The target is Immunity protein 26 from Pseudomonadota.

Target sequence: MRRKQKIEVVQAFEPSRKHIRAGDVFIYRMSNGLDYYGLVAKHKFDLGGFKNCLLLYFFDATAQDVEINELSVRKHGLLFAPTLGGSECWREGYFSTLRRVELTGEMVYPNHYFKYPQGIADENINLVDKPDPSIPIGYAAYPVGLTLLDYIEDSLN

Starting binder sequence: MRLDVVESVEVVQQDPGMAALEVRTPRGWIYASIPRRYLDDPEALDEVVEGAVELLLEQERLR

Here is the predicted structure of the unmutated complex.
């Protein structure tokens, strides 16, 4: 039986320096030919000492199987918890924005939680004893440069 | 080299898939996230730390 090869994010798109805003739905292409959806849930997002970040979702959903208006955190879930990010993957041609949509309650979680060494906190850095267990908990840490591609690849391999 | 200004790099959180590093300089500190496997790859770790320093400097200018 043949051993499956690792799939990688392909540098498949023209580099873009367009402004990135909440509601942007984007794709990234894996080396097996599948395009996965991402979503910019927030822009100009401040978290603790981080200023002017993006909050990014990576859906467990492909453009081949799911239409943008069907995207739902409950139906599809995320490959990993919402994470901080910047424009690097667009500027390097890994992400390509398809269109900007109005965010719905189906597309985004109502709250976001982040791990700190002191505990789990909300978007305002208030510690939370009992976060909603249906909402994934991210890290209060920034994936510098292109390390975000490694998170995608680790999730899909 | 930007690594010259780094006072410390500490792993402050980790799970099987990723780790968070606290990168400190005289100008401040930042938490950078990495895949856990980078902890065993000195060159990849150096690149992330350099990027974290650049991000920290950029965040200072936005103040």
């Amino acid at each position: 039986m043949r051993r499956k090869q690792k799939i990688e994010v392909v540098q498949a798109f023209e580099p873009s320096r367009k402004h990135i805003r909440a509601g942007d739905v984007f794709i990234y292409r894996m080396s097996n030919g599948l395009d996965y959806y991402g979503l910019v849930a927030k822009h100009k997002f401040d978290l603790g000492g981080f200023k002017n970040c993006l909050l990014l979702y990576f859906f467990d959903a492909t453009a081949q199987d799911v239409e943008i208006n069907e995207l739902s955190v409950r139906k599809h879930g995320l490959l990993f918890a919402p994470t901080l990010g910047g424009s690097e993957c667009w500027r390097e041609g890994y992400f390509s924005t398809l269109r900007r949509v109005e965010l719905t309650g189906e597309m985004v979680y109502p709250n976001h939680y982040f791990k700190y060494p002191q505990g789990i906190a909300d978007e305002n850095i208030n510690l939370v004893d009992k976060p909603d267990p249906s909402i994934p908990i991210g890290y209060a840490a920034y994936p510098v440069g292109l390390t975000l591609l490694d998170y995608i690849e680790d999730s899909l391999n | 080299m930007r690594l010259d200004v780094v006072e410390s790099v500490e792993v402050v959180q980790q799970d099987p898939g990723m780790a968070a590093l606290e990168v400190r300089t005289p100008r401040g500190w930042i938490y950078a996230s990495i895949p856990r496997r980078y902890l065993d790859d000195p060159e990849a770790l150096d690149e992330v730390v350099e990027g974290a320093v650049e991000l920290l400097l950029e965040q200072e200018r936005l103040r």

All structures and binding effects described here are computed predictions, and none has been measured.

## Candidate 1: S33P

S33P, in the binder's third strand, is computed to be strongly unfavorable. The original serine rests against target A141, pairs backbone to backbone with Y142, and hydrogen-bonds to Y151 through both its side chain and its backbone. With proline, no reliable bound arrangement emerges. Proline has neither a hydroxyl nor an amide hydrogen and restricts the backbone, so it probably cannot sustain this network. The starting design remains the parent sequence.

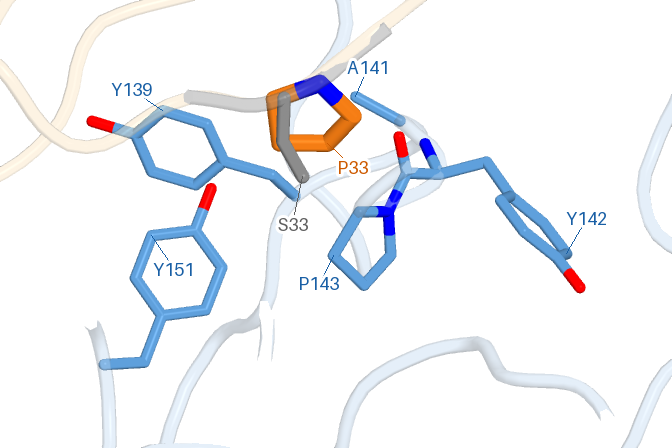
S33P, laid onto the earlier design's pose, near target A141, Y142 and Y151, with the old side chain gray, the new one orange and target residues blue. Only one of the repeated predictions is pictured each time, with dashes for its possible hydrogen bonds; the text goes by what most predictions agree on, which may be fewer bonds.

## Candidate 2: G51S

With G51S, in the binder's second helix, the modelled interface improves. Glycine only grazes target V144, whereas serine packs against it, and binder A32 now meets V144 too. Serine gains no hydrogen bond to the target, so the likely benefit is that a small side chain fills space beside the valine. Replacing a flexible glycine may also steady the helix. G51S enters the parent sequence.

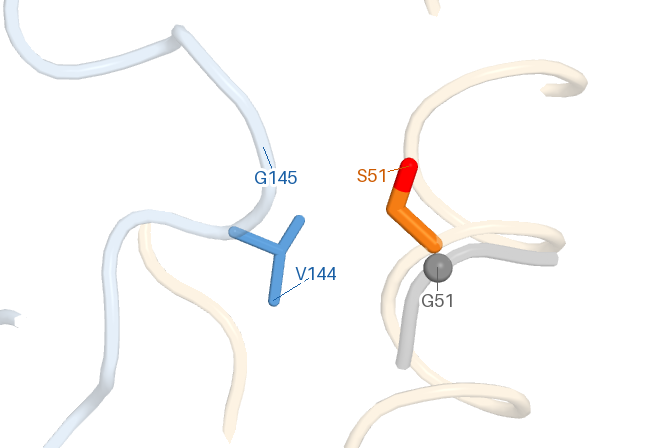
G51S beside target V144 and G145.

## Candidate 3: A20L/Y31W

A20L/Y31W is expected to reduce affinity. On the binder's second strand, leucine turns a marginal contact with target A141 into real packing. On the third, tryptophan keeps the tyrosine's contacts with target P117 and A141 and its backbone bond to Y142, while exchanging A140 for Y116.

Neighboring residues lose ground, however. Binder Q13 gives up target P117 and its hydrogen bond to the Y116 backbone, and binder S33 leaves A141. The added bulk may crowd this patch, though neither substitution can be singled out. Both are discarded.

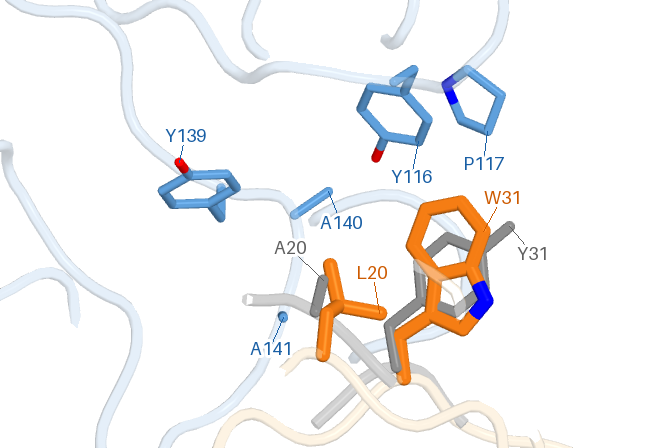
A20L/Y31W with target Y116, P117, Y139, A140 and A141.

## Candidate 4: Y31P

The modelled interface deteriorates with Y31P. Proline retains the backbone bond to target Y142 and the contact with A141, and it picks up F50, but the tyrosine's packing on P117 and A140 disappears. Binder Q13 also loses its hydrogen bond to target Y116, while binder D15 gains packing on Y139. The tyrosine ring seems to fit its place beside P117 in a way the short proline cannot, and Y31 stays.

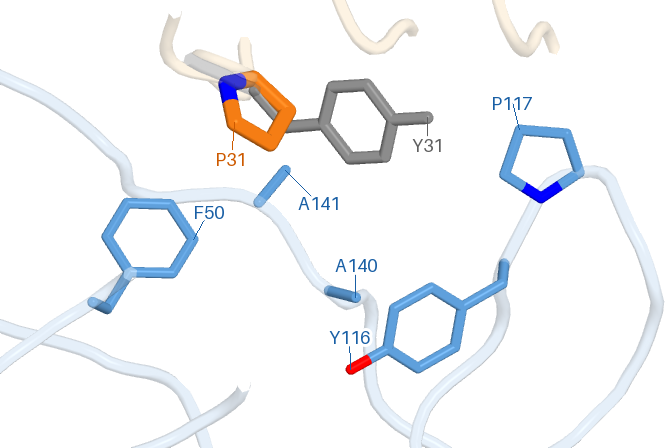
Y31P among target F50, Y116, P117, A140 and A141.

## Candidate 5: A52Y

A52Y, in the second helix, is computed to be highly unfavorable. The alanine lies at the very edge of contact with target V144, and the tyrosine variant yields no dependable model of the complex. There are thus no new contacts to interpret. A light contact need not mean spare room, and the ring may collide with the target or the binder's own core. The parent sequence is unchanged.

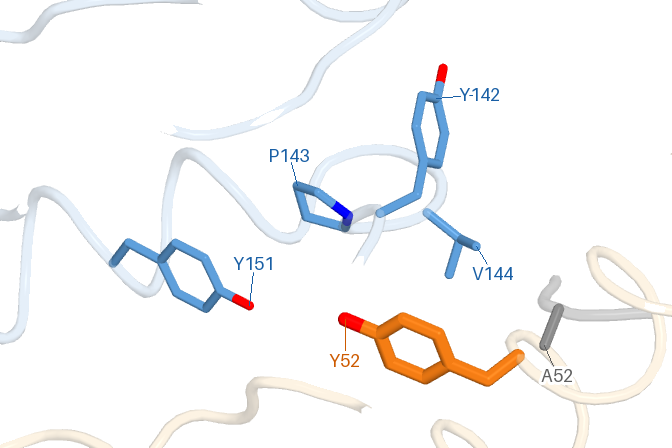
A52Y near target Y142, P143, V144 and Y151.

## Candidate 6: A20V

A20V is expected to enhance affinity. Where alanine scarcely reaches target A141, valine packs on both A141 and Y139. Its branched side chain is well suited to a strand and adds a modest amount of nonpolar surface, apparently enough to fill the gap without displacing neighbors. Leucine also reached A141, but it came with Y31W, so the two cannot be compared cleanly. A20V joins G51S in the parent sequence.

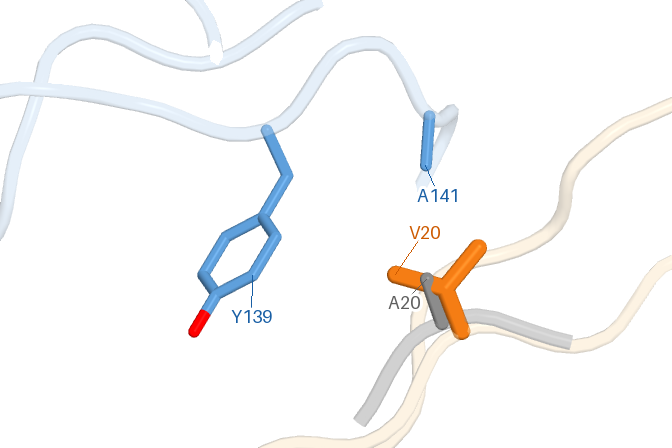
A20V next to target Y139 and A141.

## Candidate 7: A32Y

A32Y, in the third strand, makes the modelled interface deteriorate sharply. Tyrosine keeps the alanine's contact with target V144 and adds F50 and Y142. Elsewhere, binder D15 loses its salt bridge to target K115, binder S33 separates from A141, and binder Q59 no longer packs on target K51. Such scattered losses suggest that the ring shifts the whole binder, at a cost its own contacts cannot repay. The alanine is retained.

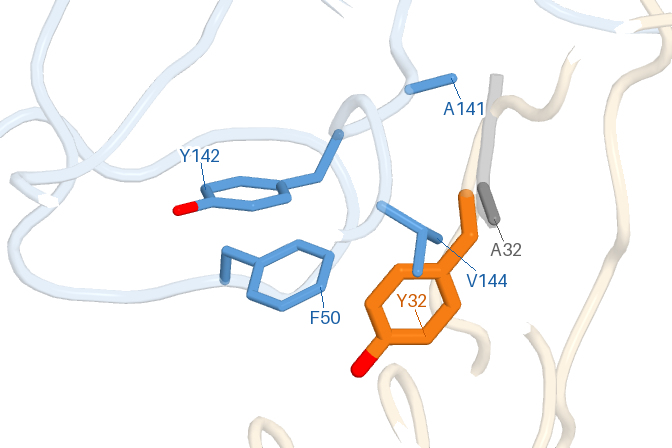
A32Y with target F50, A141, Y142 and V144.

## Candidate 8: I34Y

For I34Y, further along the same strand, the computed effect is very unfavorable. Isoleucine engages the target through its backbone, which hydrogen-bonds to Y151. With tyrosine, the binder cannot be placed on the target with confidence. A large ring may disturb the local packing that positions this backbone, though there is no trustworthy structure to confirm that. The substitution is dropped.

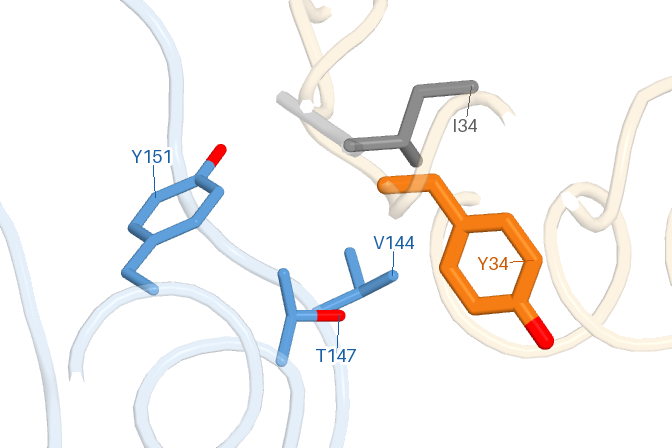
I34Y near target V144, T147 and Y151.

## Candidate 9: I30K

I30K, also in the third strand, is expected to reduce affinity greatly. Isoleucine packs on target F50. Lysine still touches that ring, and it also lies against target G49 and hydrogen-bonds to its backbone.

The surrounding contacts rearrange. Binder Y31 gains a backbone bond to target G48 and packing on Y116, and binder P35 replaces Y38 in packing on target D150. Meanwhile, binder A32 and S33 lose target V144 and A141, respectively. A branched hydrophobic residue probably seats the strand better than a flexible, charged one. I30 remains.

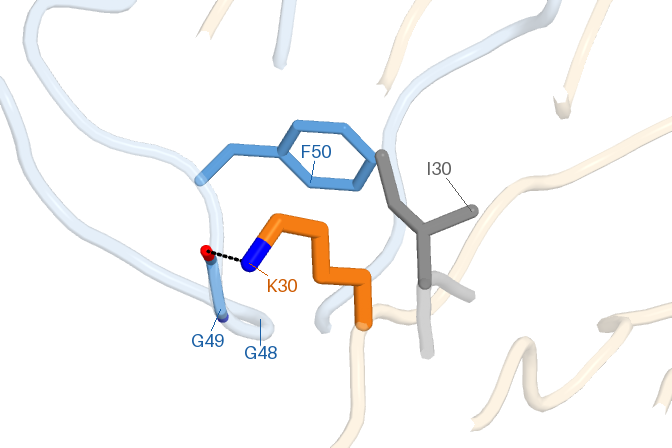
I30K beside target G48, G49 and F50.

## Candidate 10: I34V/A44K

I34V/A44K is computed to be favorable. Valine is slightly smaller than isoleucine and preserves the backbone hydrogen bond to target Y151. In the second helix, A44 has no persistent target contact, but lysine reaches D150 and forms a salt bridge. Binder P35 loses its packing on target T147.

Pairing a positive charge with an acidic target residue is a plausible source of the gain, but the valine may contribute as well, and neither substitution is tested alone. Both pass into the parent sequence.

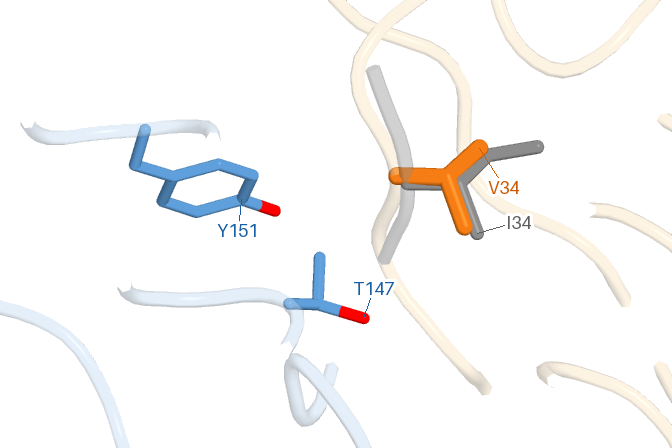
I34V with target T147 and Y151.

## Candidate 11: Q13Y

Q13Y, in the binder's first strand, leaves the modelled interface about as good as before. In the parent sequence, glutamine packs on target Y116 and P117, whereas tyrosine lies against K115 and Y139. One set of contacts is traded for another, seemingly of similar value. With no clear advantage, the tyrosine is not adopted.

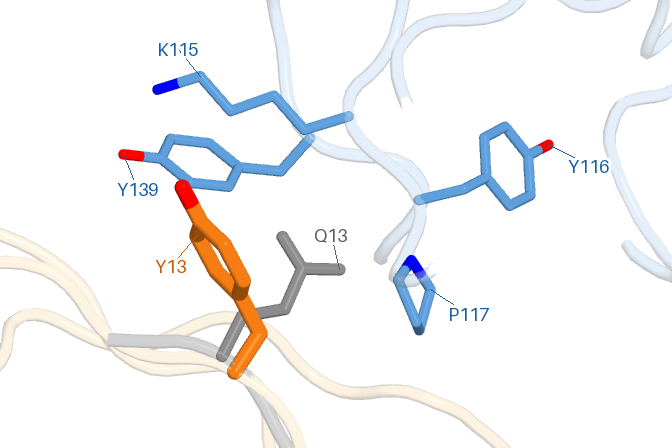
Q13Y among target K115, Y116, P117 and Y139.

## Candidate 12: V20R/R63N

The modelled interface deteriorates markedly under V20R/R63N. Arginine at position 20 keeps the valine's contacts with target Y139 and A141 and adds a hydrogen bond to the A140 backbone. Binder Q13 and D15 gain packing around target Y139 and K115, but binder Y31 loses A141. At the binder's C-terminus, asparagine forfeits the R63 hydrogen bond to the target G49 backbone and only brushes K51.

The cost could come from confining a long, charged side chain where valine fits, from losing the terminal bond, or from both. Neither substitution is kept.

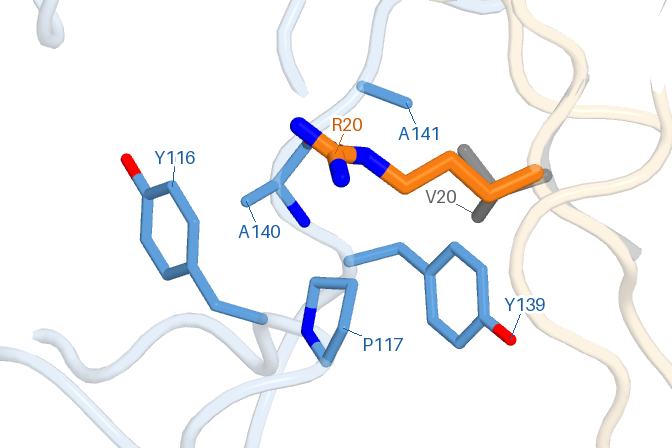
V20R with target Y116, P117, Y139, A140 and A141.

## Candidate 13: S33R

S33R is expected to reduce affinity substantially. Arginine preserves the serine's links to target A141, Y142 and Y151, adds packing on Y139 and Y151, and hydrogen-bonds to T83. The salt bridge from binder K44 to target D150 is lost. These contacts alone hardly explain so large a decline. The site may be too tight to hold a long, charged side chain without strain, and serine stays.

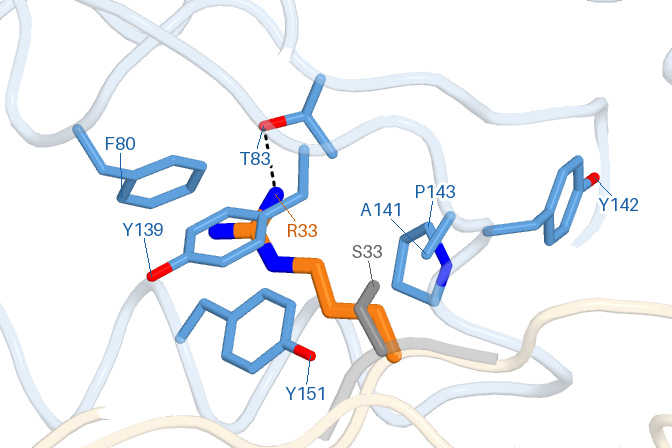
S33R surrounded by target T83, Y139, A141, Y142 and Y151.

## Candidate 14: A32D

A32D is computed to be strongly unfavorable. Like alanine, aspartate packs on target V144, and it adds a hydrogen bond to that residue's backbone, while binder S33 loses A141. Burying a carboxylate beside a valine probably costs more in lost hydration than the bond returns. Together with A32Y, this points to a need for a small, nonpolar residue, and the parent sequence keeps A32.

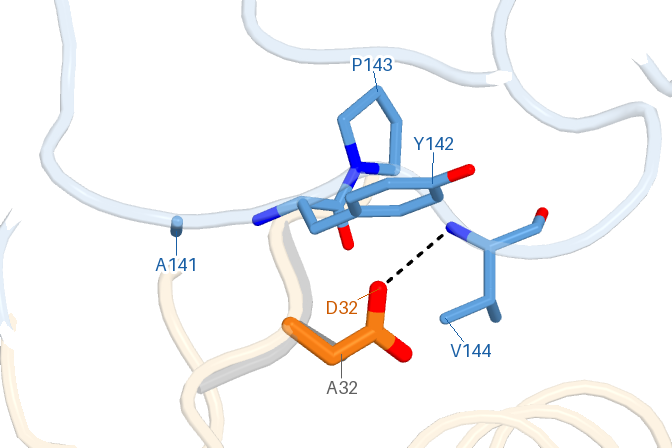
A32D near target A141, Y142, P143 and V144.

## Candidate 15: S33Y

With S33Y, the modelled interface deteriorates severely. Tyrosine maintains the backbone bonds to target Y142 and Y151 and extends the packing from A141 to Y139, Y142 and Y151, but the serine's side-chain hydrogen bond to Y151 is gone. Binder Q13 gains target Y139, while binder D15 loses its salt bridge to K115 and binder L62 leaves target K51.

Proline, arginine and tyrosine all fare poorly here, which suggests that the site calls for both small size and hydrogen-bonding ability. S33 is retained.

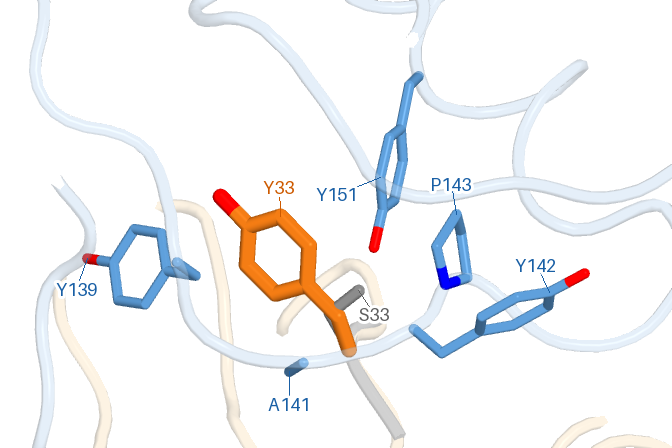
S33Y with target Y139, A141, Y142, P143 and Y151.

## Candidate 16: K44G/Q59D

K44G/Q59D, both in the second helix, is expected to reduce affinity considerably. Glycine removes the salt bridge to target D150. The shorter aspartate loses the glutamine's packing on target F50 and K51 and its hydrogen bond to the K51 backbone.

Binder V48, L62 and R63 also let go of target V144, K51 and G49, respectively, although binder P35 gains D150 and L62 gains F50. The helix appears to loosen along its length, but the cost cannot be divided between the substitutions. The parent sequence stands.

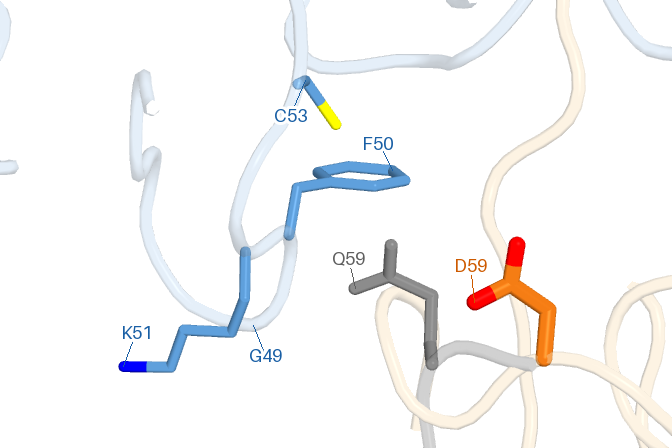
Q59D beside target G49, F50, K51 and C53.

## Candidate 17: Q13I

Q13I is computed to be favorable. Isoleucine holds the glutamine's contacts with target Y116 and P117 and adds K115 and Y139, covering the whole patch that glutamine and tyrosine each cover in part. Binder V12 and Y31 also gain packing on target P117, and binder D15 on Y139. A branched, strand-favoring hydrophobic residue seems to nest well among these rings and the nonpolar stem of the lysine. Q13I is carried forward.

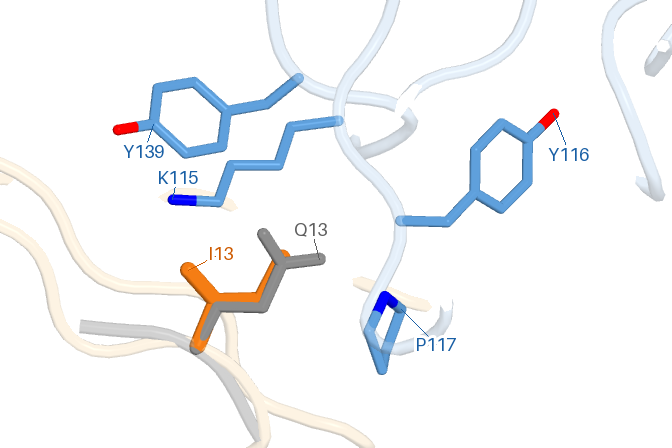
Q13I among target K115, Y116, P117 and Y139.

## What the predictions favor

The best design carries Q13I/A20V/I34V/A44K/G51S. Its interface is modelled with confidence, and it is expected to bind far better than the starting design.

Final sequence: MRLDVVESVEVVIQDPGMAVLEVRTPRGWIYASVPRRYLDDPEKLDEVVESAVELLLEQERLR

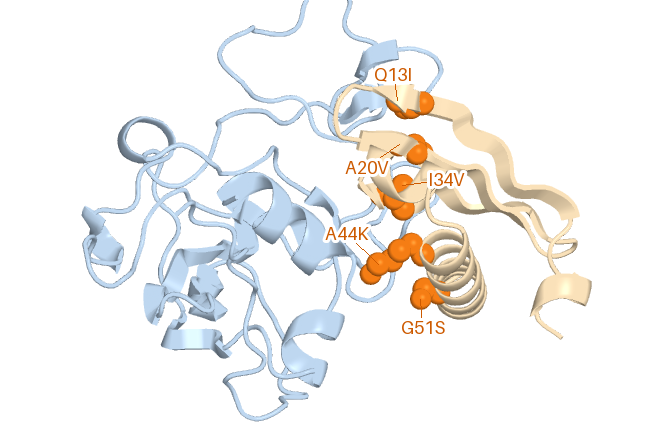
The final complex, with the target pale blue, the binder pale orange and side chains that differ from the start as orange spheres.

The predictions favor a binder whose third strand pairs with the backbone of target Y142 through positions 31 and 33. Along that strand they prefer a branched hydrophobic residue at 30 against target F50, tyrosine at 31 against P117, alanine at 32 against V144, and serine at 33 bonded to Y151. A compact aliphatic residue suits position 34.

Around this core, modest additions of packing are favored: binder I13 on target K115, Y116, P117 and Y139, binder V20 on Y139 and A141, and binder S51 on V144. Charged and polar residues serve at the edges. Binder D15 pairs with target K115, R37 with D150 and D154, and K44 with D150, while binder Q59 and R63 bond to the backbone of target K51 and G49.

The models argue against large side chains at binder positions 32, 33, 34 and 52, proline at 31 or 33, and charge at 30, 32 or 33. A new contact tends to help when the existing ones stay in place around it.